User: Which surface of the sulfur carrier protein ThiS, from Hyphomicrobiales, does this nanobody cover?

Target: MRMTVNGEARDTEVRTLAALWAAETAHLEPPSRRGFAIALNGEVVRAAHWDDTIIDEGDRVEIIRAVAGG

Starting nanobody: QVQLQESGGGLVQAGGSLRLSCAASGNTLSSKKMGWYRQAPGKEREFVAAISRRGNTLYADSVKGRFTISRDNAKNTVYLQMNSLKPEDTAVYYCASHFSDYWGQGTQVTVSS

Here is the predicted structure of the unmutated complex.
């Protein structure tokens, strides 16, 4: 499945935003959803819904650390 | 802006079937990921099923093999076919798009023993 994460192309087999987030944050120990925001095709998805949000071919995902004051 | 209306709920005996509908107005659903959720009295709202814009599906373990989500883009409608219903399926069922702020009034499903 081809899609983009933060503007960069990905070829992945993960099926949910939660699995995508886990793959993109695997370098963190321990990983925590706290402090992250995800937008799917320009719409923010609350962390409680990452597990039930399917990703499709051609989806655009933005994974952002929540930085205070930005 | 999308307005969602759930329908098709009712009272049914255990082992029975119902089909819920989620009709959208204002915008098309064909470009949207859609989901069904349910909430029983005194419990937290829980995920039931989701369908992507390309037709990929995801189900909660408690409903796998019994419920089927589908979409008819020509009718701008998402369905939840519920088979082999159990009393624990009793809840108000809601549909949502991209898990946005809008949760309609829902449709009551009551499964009697």

Model: It covers an acidic patch made mostly of loops and a short helix. The target offers carboxylates at Glu43, Asp52, Asp56, Glu57 and Asp59, interspersed with Leu40, His49, Thr53 and Ile54. The nanobody meets them with all three CDR loops and the framework residues Tyr37, Phe47 and Trp103. Numbering runs sequentially along each chain, without an antibody scheme. Every structure and binding effect here is computed rather than measured.

User: Does S52Y with T57E hurt or help the nanobody's binding?

Model: It is predicted to hurt. In CDR2, Ser52 lies against the target's Ile54 and hydrogen bonds to its Asp56, while the backbone of Thr57 bonds to the target's Arg15. The variant has no reliable pose. Tyrosine may be too bulky for the serine's place, but the glutamate could also be responsible.

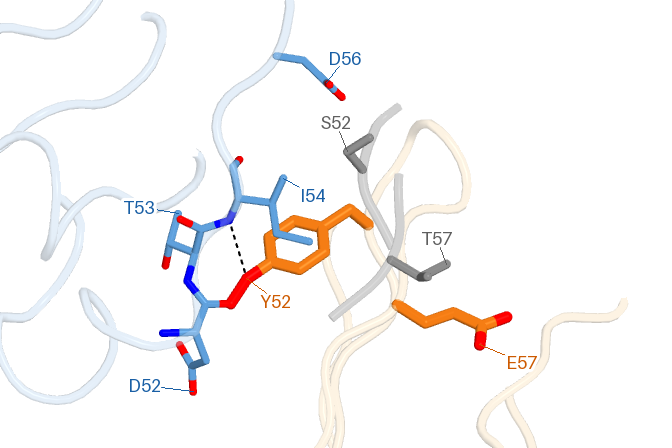
S52Y and T57E near the target's Asp52, Thr53, Ile54 and Asp56, with old side chains gray, new ones orange and target residues blue. Throughout, dashed lines are the polar contacts of just the one model drawn; the text counts only contacts that most of the models share.

User: Quick check on S52N with S100F: gain, loss or wash?

Model: A predicted loss, with no trustworthy placement on the target. Asparagine can hydrogen bond, but its longer reach may not suit the target's Asp56. Ser100 in CDR3 only grazes the target's Arg46, and phenylalanine adds a large ring there.

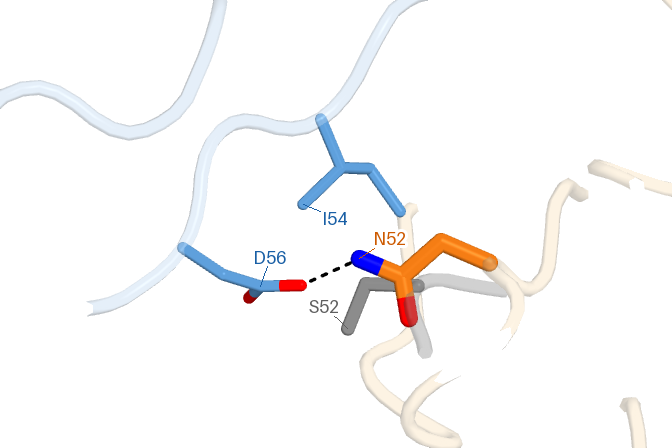
S52N beside the target's Ile54 and Asp56.

User: Is S52T with T57W better than, worse than or the same as the current lead?

Model: Worse, by prediction, and the pose is uncertain. Threonine keeps the hydroxyl that serine offers the target's Asp56 but adds a methyl group. That branch may crowd the site, or the much larger Trp57 may disturb the loop near the target's Arg15.

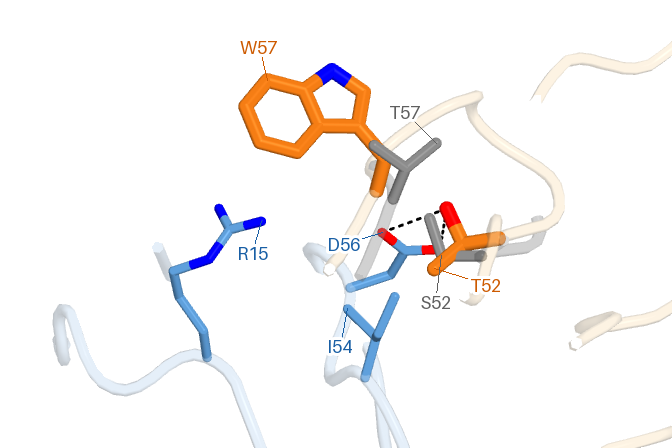
S52T and T57W with the target's Arg15, Ile54 and Asp56.

User: Does S52W with F99H help or hurt?

Model: It is expected to hurt, and no dependable complex emerges. His99 replaces a CDR3 phenylalanine that rests on the target's His49, Asp52 and Thr53. Each replacement of Ser52 so far is larger and fares worse, which suggests a tight space, though each comes with a second mutation.

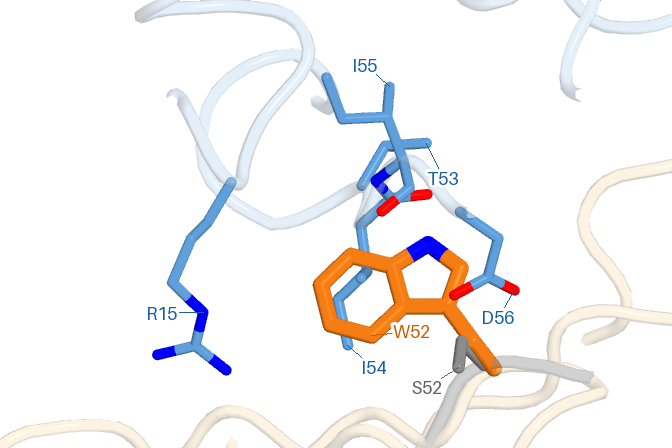
S52W laid onto the earlier design's pose, near the target's Arg15, Thr53, Ile54, Ile55 and Asp56.

User: R53K, N56P and L58V together: gain, loss or wash?

Model: A computed loss. In the current lead, Arg53 forms a salt bridge with the target's Asp59, Asn56 hydrogen bonds to its Asp56, and Leu58 covers its Asp52 and Ile54. Lysine keeps the charge with different geometry, proline cannot donate a hydrogen bond, and valine is shorter. Any could explain why the variant's pose is unresolved.

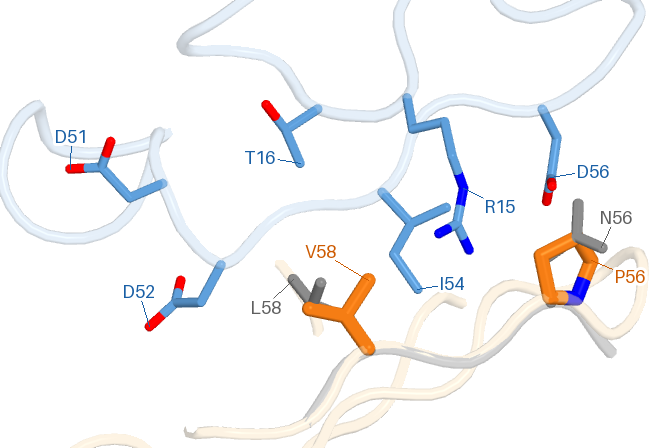
L58V and N56P laid onto the earlier design's pose, with the target's Arg15, Thr16, Asp51, Asp52, Ile54 and Asp56.

User: How does A50D with D101T compare with the current lead?

Model: It is predicted to be worse, without a convincing pose. Ala50 sits just within reach of the target's Asp52 and Ile54, so an aspartate there plausibly faces both a like charge and a nonpolar surface. Thr101 also removes a negative charge near the target's Arg46.

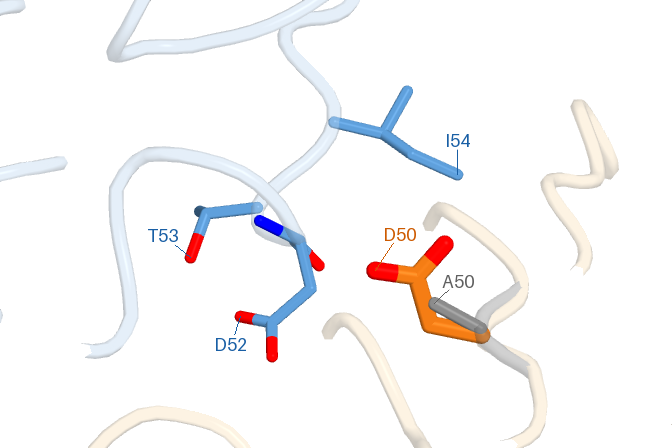
A50D laid onto the earlier design's pose, by the target's Asp52, Thr53 and Ile54.

User: Does N56S with S100T hurt or help?

Model: Neither, in the prediction, so the starting design remains the current lead. Ser56 keeps asparagine's hydrogen bond to the target's Asp56, suggesting that either small donor can serve. Thr100 makes no lasting contact. The nanobody's Lys33 leaves the target's Ile54, and Arg53 loses its backbone bond to the target's Asp56, at little apparent net cost.

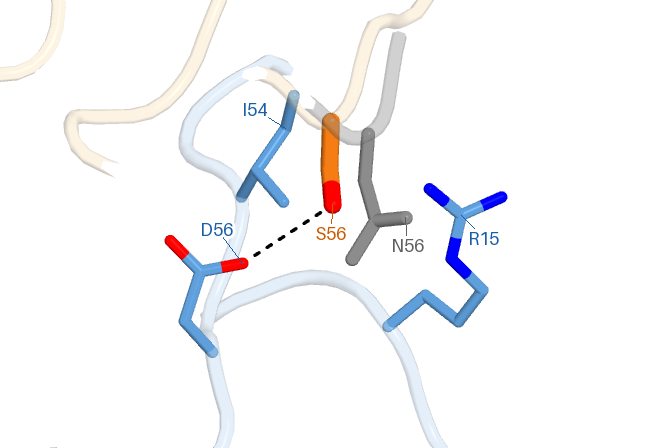
N56S with the target's Arg15, Ile54 and Asp56.

User: Is R54K, H98Y and F99I a gain, a loss or a wash?

Model: A predicted gain, and this variant becomes the current lead. The CDR3 neighbors effectively trade places. Where His98 touches the target's Glu43, Tyr98 takes over phenylalanine's site on His49, Asp52 and Thr53 and adds a hydrogen bond to the Asp52 backbone. Ile99 moves to the target's Glu43 and Val45, and the nanobody's Ser100 now bonds to Glu43.

In CDR2, Lys54 stays against the target's Asp56 but gives up arginine's contacts with Glu57. The new CDR3 fit is a plausible cause of the gain, though no mutation is isolated.

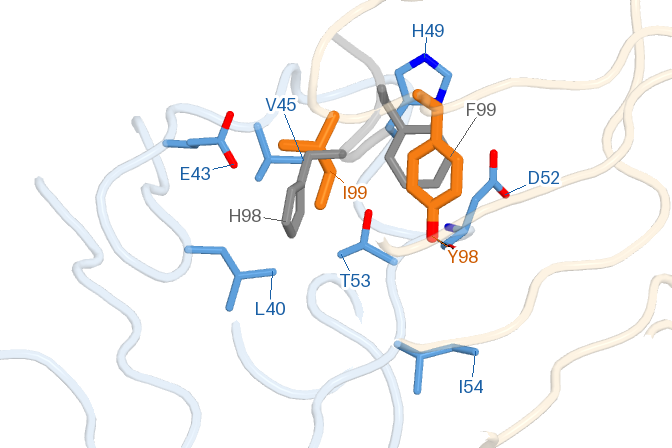
F99I and H98Y among the target's Leu40, Glu43, Val45, His49, Asp52, Thr53 and Ile54.

User: Is T57D with I99F better, worse or the same?

Model: Worse, as modelled. Asp57 makes a backbone bond to the target's Arg15, which Thr57 now only brushes, and Phe99 reaches the target's Leu40 as well as Glu43 and Val45. However, the nanobody's Tyr37 comes away from the target's His49, and Ser100 loses its bond to Glu43. The larger ring may gain contact at its neighbors' expense.

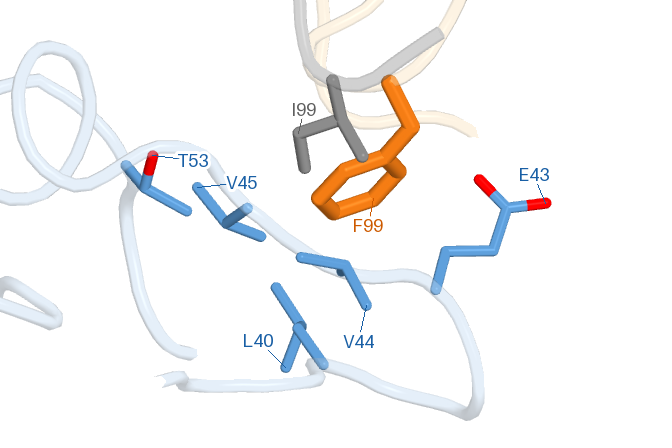
I99F near the target's Leu40, Glu43, Val44, Val45 and Thr53.

User: Does R53G with L58F help or hurt?

Model: It is predicted to hurt badly, leaving no credible pose. Glycine removes the side chain that lies along the target's Asp56 and pairs with its Asp59. Phenylalanine is still hydrophobic, but may fit less well than leucine over the target's Asp52 and Ile54.

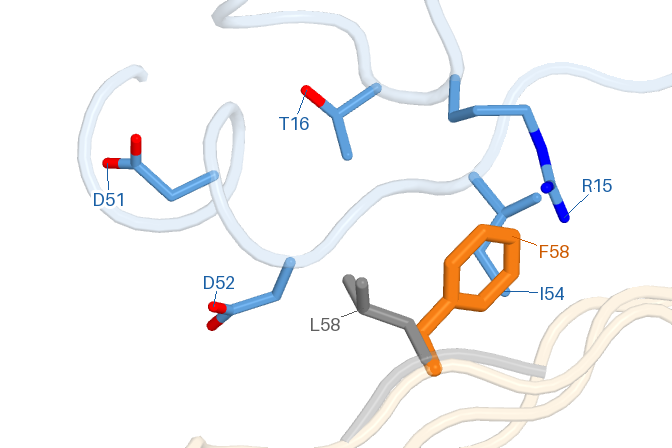
L58F laid onto the earlier design's pose, with the target's Arg15, Thr16, Asp51, Asp52 and Ile54.

User: K33D with S100N: gain, loss or wash?

Model: A computed gain, so both carry forward. Lys33 in CDR1 touches the target's Leu40, Thr53 and Ile54, bonds to the Ile54 backbone, and forms salt bridges with Asp56 and Asp59. Asp33 gives all that up and puts a like charge near the target's Asp56. Asn100 keeps the bond to the target's Glu43, and Leu58 newly reaches its Thr16. These contacts do not explain the improvement.

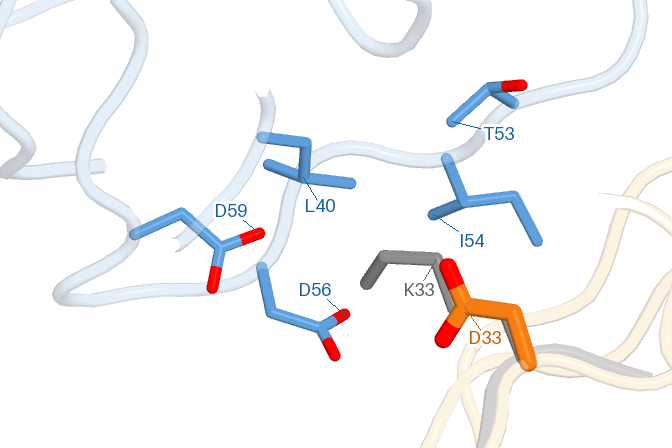
K33D with the target's Leu40, Thr53, Ile54, Asp56 and Asp59.

User: Where does L58R with I99A stand against the current lead?

Model: Much worse in the prediction, with no reliable docking. Arginine puts a long, charged chain where leucine covers the target's Thr16, Asp52 and Ile54. Alanine removes most of the side chain resting on the target's Glu43 and Val45. Lost nonpolar contact at either site could be the cause.

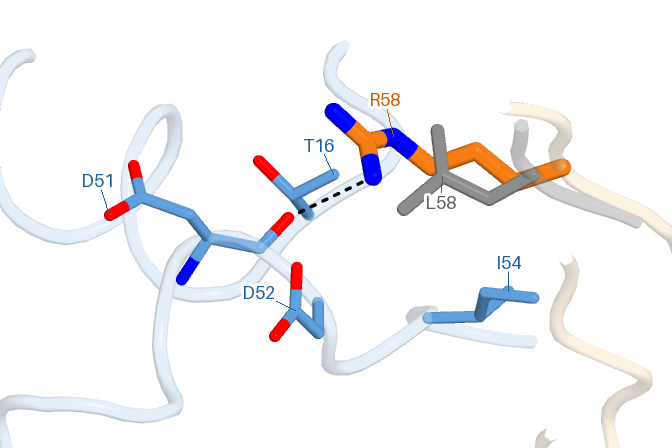
L58R near the target's Thr16, Asp51, Asp52 and Ile54.

User: Does Y98I with I99H hurt or help?

Model: It is expected to hurt. Ile98 still touches the target's His49, but loses tyrosine's contact with Thr53 and its bond to the Asp52 backbone. His99 shifts off the target's Glu43 to lie on Leu40, Val45 and Thr53. The nanobody's Tyr37 also loses His49, so the disturbance seems to spread into the framework contacts.

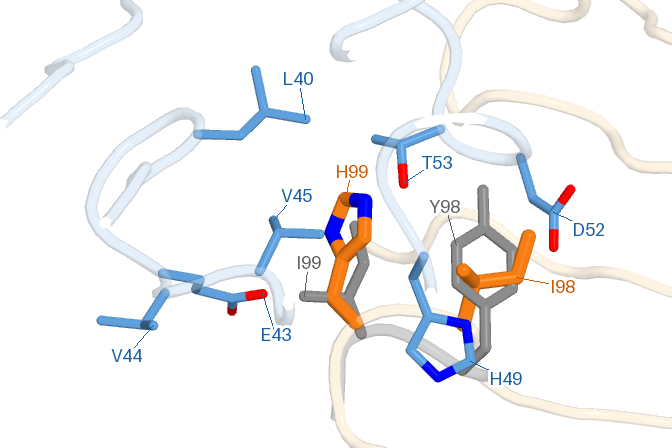
I99H and Y98I with the target's Leu40, Glu43, Val44, Val45, His49, Asp52 and Thr53.

User: And L29I with S31N, is that a gain, a loss or a wash?

Model: A predicted gain, and both enter the current lead. Neither CDR1 position contacts the target consistently, before or after, so the interface offers no explanation. An effect on loop shape is possible.

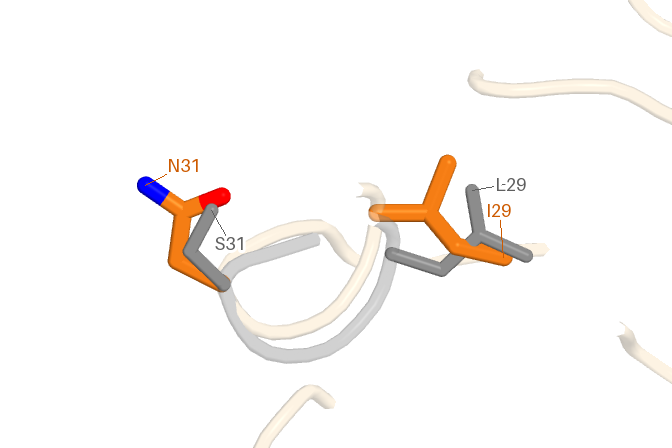
L29I and S31N, with no target residue close enough to be drawn.

User: Is K54Q with N100S better, worse or the same?

Model: Better, by computation, making it the current lead. Like the lysine, Gln54 lies against the target's Asp56 and bonds to the Glu57 backbone, and its own backbone now bonds to Asp56. Next door, Arg53 gains hydrogen bonds to the target's Asp56 and Ile54 backbone. Ser100, the original residue, keeps the bond to the target's Glu43. A better seated CDR2 may account for the improvement.

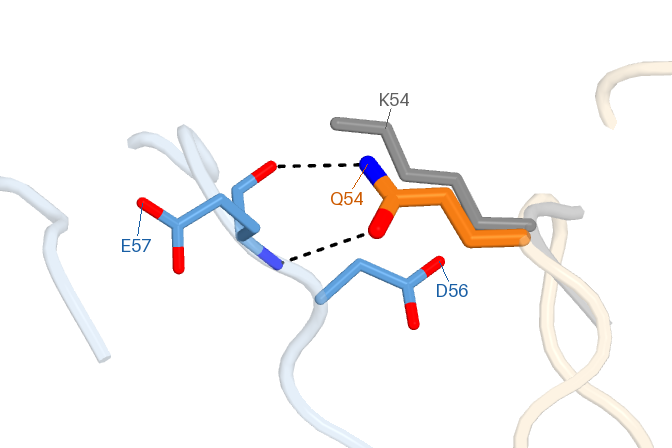
K54Q beside the target's Asp56 and Glu57.

User: Does R53H with I99E help or hurt?

Model: It is predicted to hurt severely, and the pose becomes uncertain. Arg53 now forms salt bridges with the target's Asp56 and Asp59, which a shorter, mostly neutral histidine is unlikely to reproduce. Glu99 brings negative charge to a site beside the target's Glu43 and nonpolar Val45. Both are plausible liabilities.

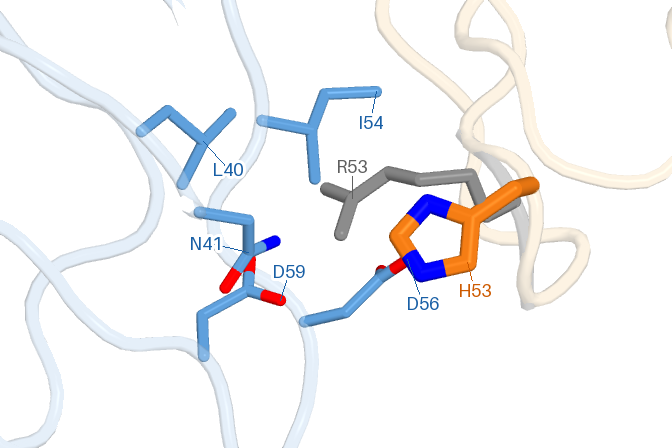
R53H laid onto the earlier design's pose, with the target's Leu40, Asn41, Ile54, Asp56 and Asp59.

User: Gain, loss or wash for D33S, Q54K and I99H?

Model: A large predicted loss. Ser33 removes the like charge near the target's Asp56 but only skims Leu40 and Thr53. Lys54 keeps glutamine's contacts, yet Arg53 loses its recently gained hydrogen bonds. His99 leaves the target's Val45, staying on Glu43 and bonding to the Val44 backbone. New links from the nanobody's Lys32 to the target's Glu43, and from Tyr98 to its Arg46 and Thr53, apparently do not compensate.

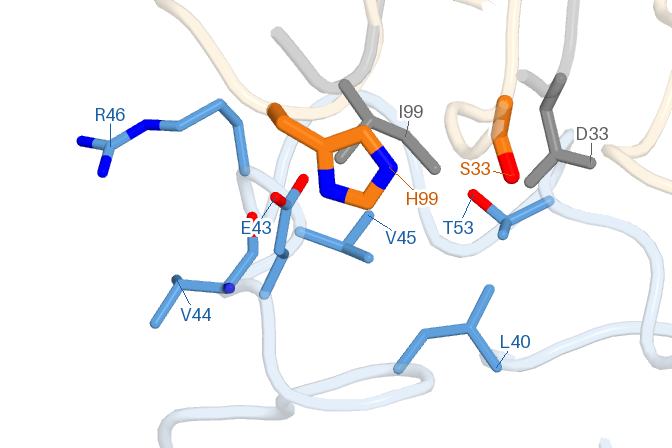
I99H and D33S with the target's Leu40, Glu43, Val44, Val45, Arg46 and Thr53.

User: Is Y98K with D101G better than, worse than or level with the current lead?

Model: Far worse, as modelled. Lys98 stays on the target's His49 and trades tyrosine's bond to the Asp52 backbone for a salt bridge with that residue. Gly101 abandons the salt bridge that Asp101 now makes with the target's Arg46. The nanobody's Tyr37 also loses His49 and some contact with Asp52. The new charge pair seems a poor exchange.

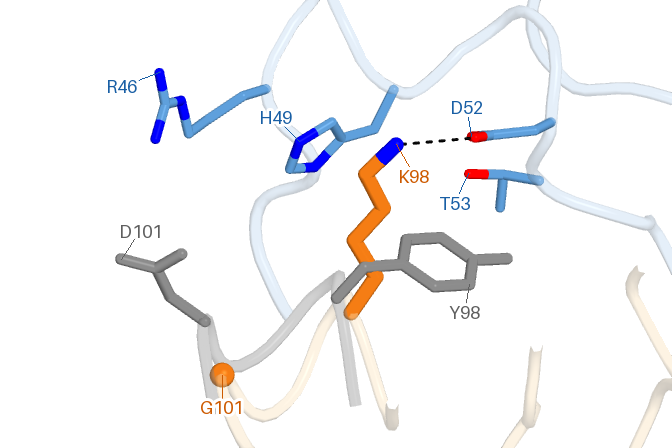
Y98K and D101G with the target's Arg46, His49, Asp52 and Thr53.

User: Do A50S, Q54T and Y98I hurt or help?

Model: They are predicted to hurt greatly. Ser50 gains a bond to the target's Asp52 backbone, but Ile98 loses tyrosine's bond there and keeps only His49. Thr54 bonds to the target's Asp56 while losing Glu57. Tyr37 again leaves the target's His49, and Arg53 releases the Ile54 backbone, so both ends of the interface appear to loosen.

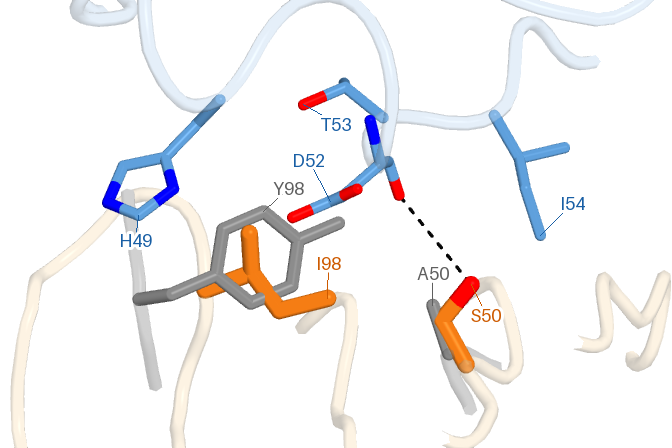
Y98I and A50S with the target's His49, Asp52, Thr53 and Ile54.

User: Which design is best overall?

Model: The current lead, carrying L29I, S31N, K33D, R54Q, H98Y and F99I. It has a confidently modelled interface and is predicted to bind far better than the starting nanobody.

Final sequence: QVQLQESGGGLVQAGGSLRLSCAASGNTISNKDMGWYRQAPGKEREFVAAISRQGNTLYADSVKGRFTISRDNAKNTVYLQMNSLKPEDTAVYYCASYISDYWGQGTQVTVSS

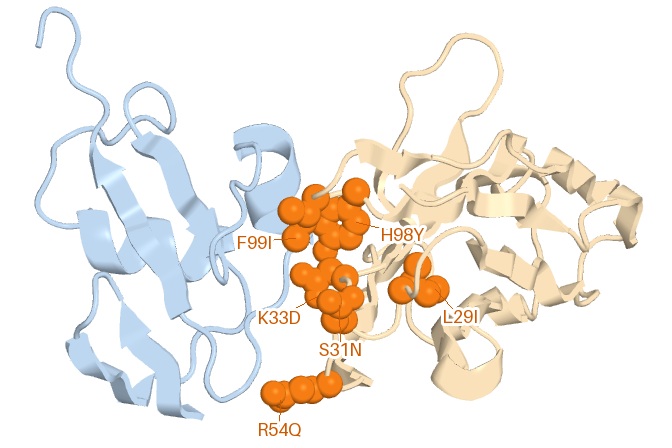
The whole final complex, with the target pale blue, the nanobody pale orange and side chains that differ from the start as orange spheres.

User: What does this target want from a binder?

Model: The predictions favor two anchoring regions, although the mutations come in groups and individual roles are inferred. Around the target's Asp56 and Asp59, they favor the long, positive Arg53, supported by a small hydroxyl at nanobody position 52, glutamine at 54, and asparagine or serine at 56. Leu58 supplies nonpolar cover for the target's Ile54.

Around the target's His49 and Asp52, they favor aromatic side chains: Tyr37 and Tyr98, which also hydrogen bond, and Phe47. Alongside, the branched, nonpolar Ile99 fits the target's Val45, Ser100 bonds to its Glu43, and Asp101 pairs with its Arg46.

They disfavor variants that enlarge Ser52, replace Arg53, Leu58 or Tyr98, put an acid at nanobody position 50 or 99, or pull Tyr37 off the target's His49. Extra positive charge is no sure advantage on this acidic surface: the best predicted design gives up both Lys33 and Arg54.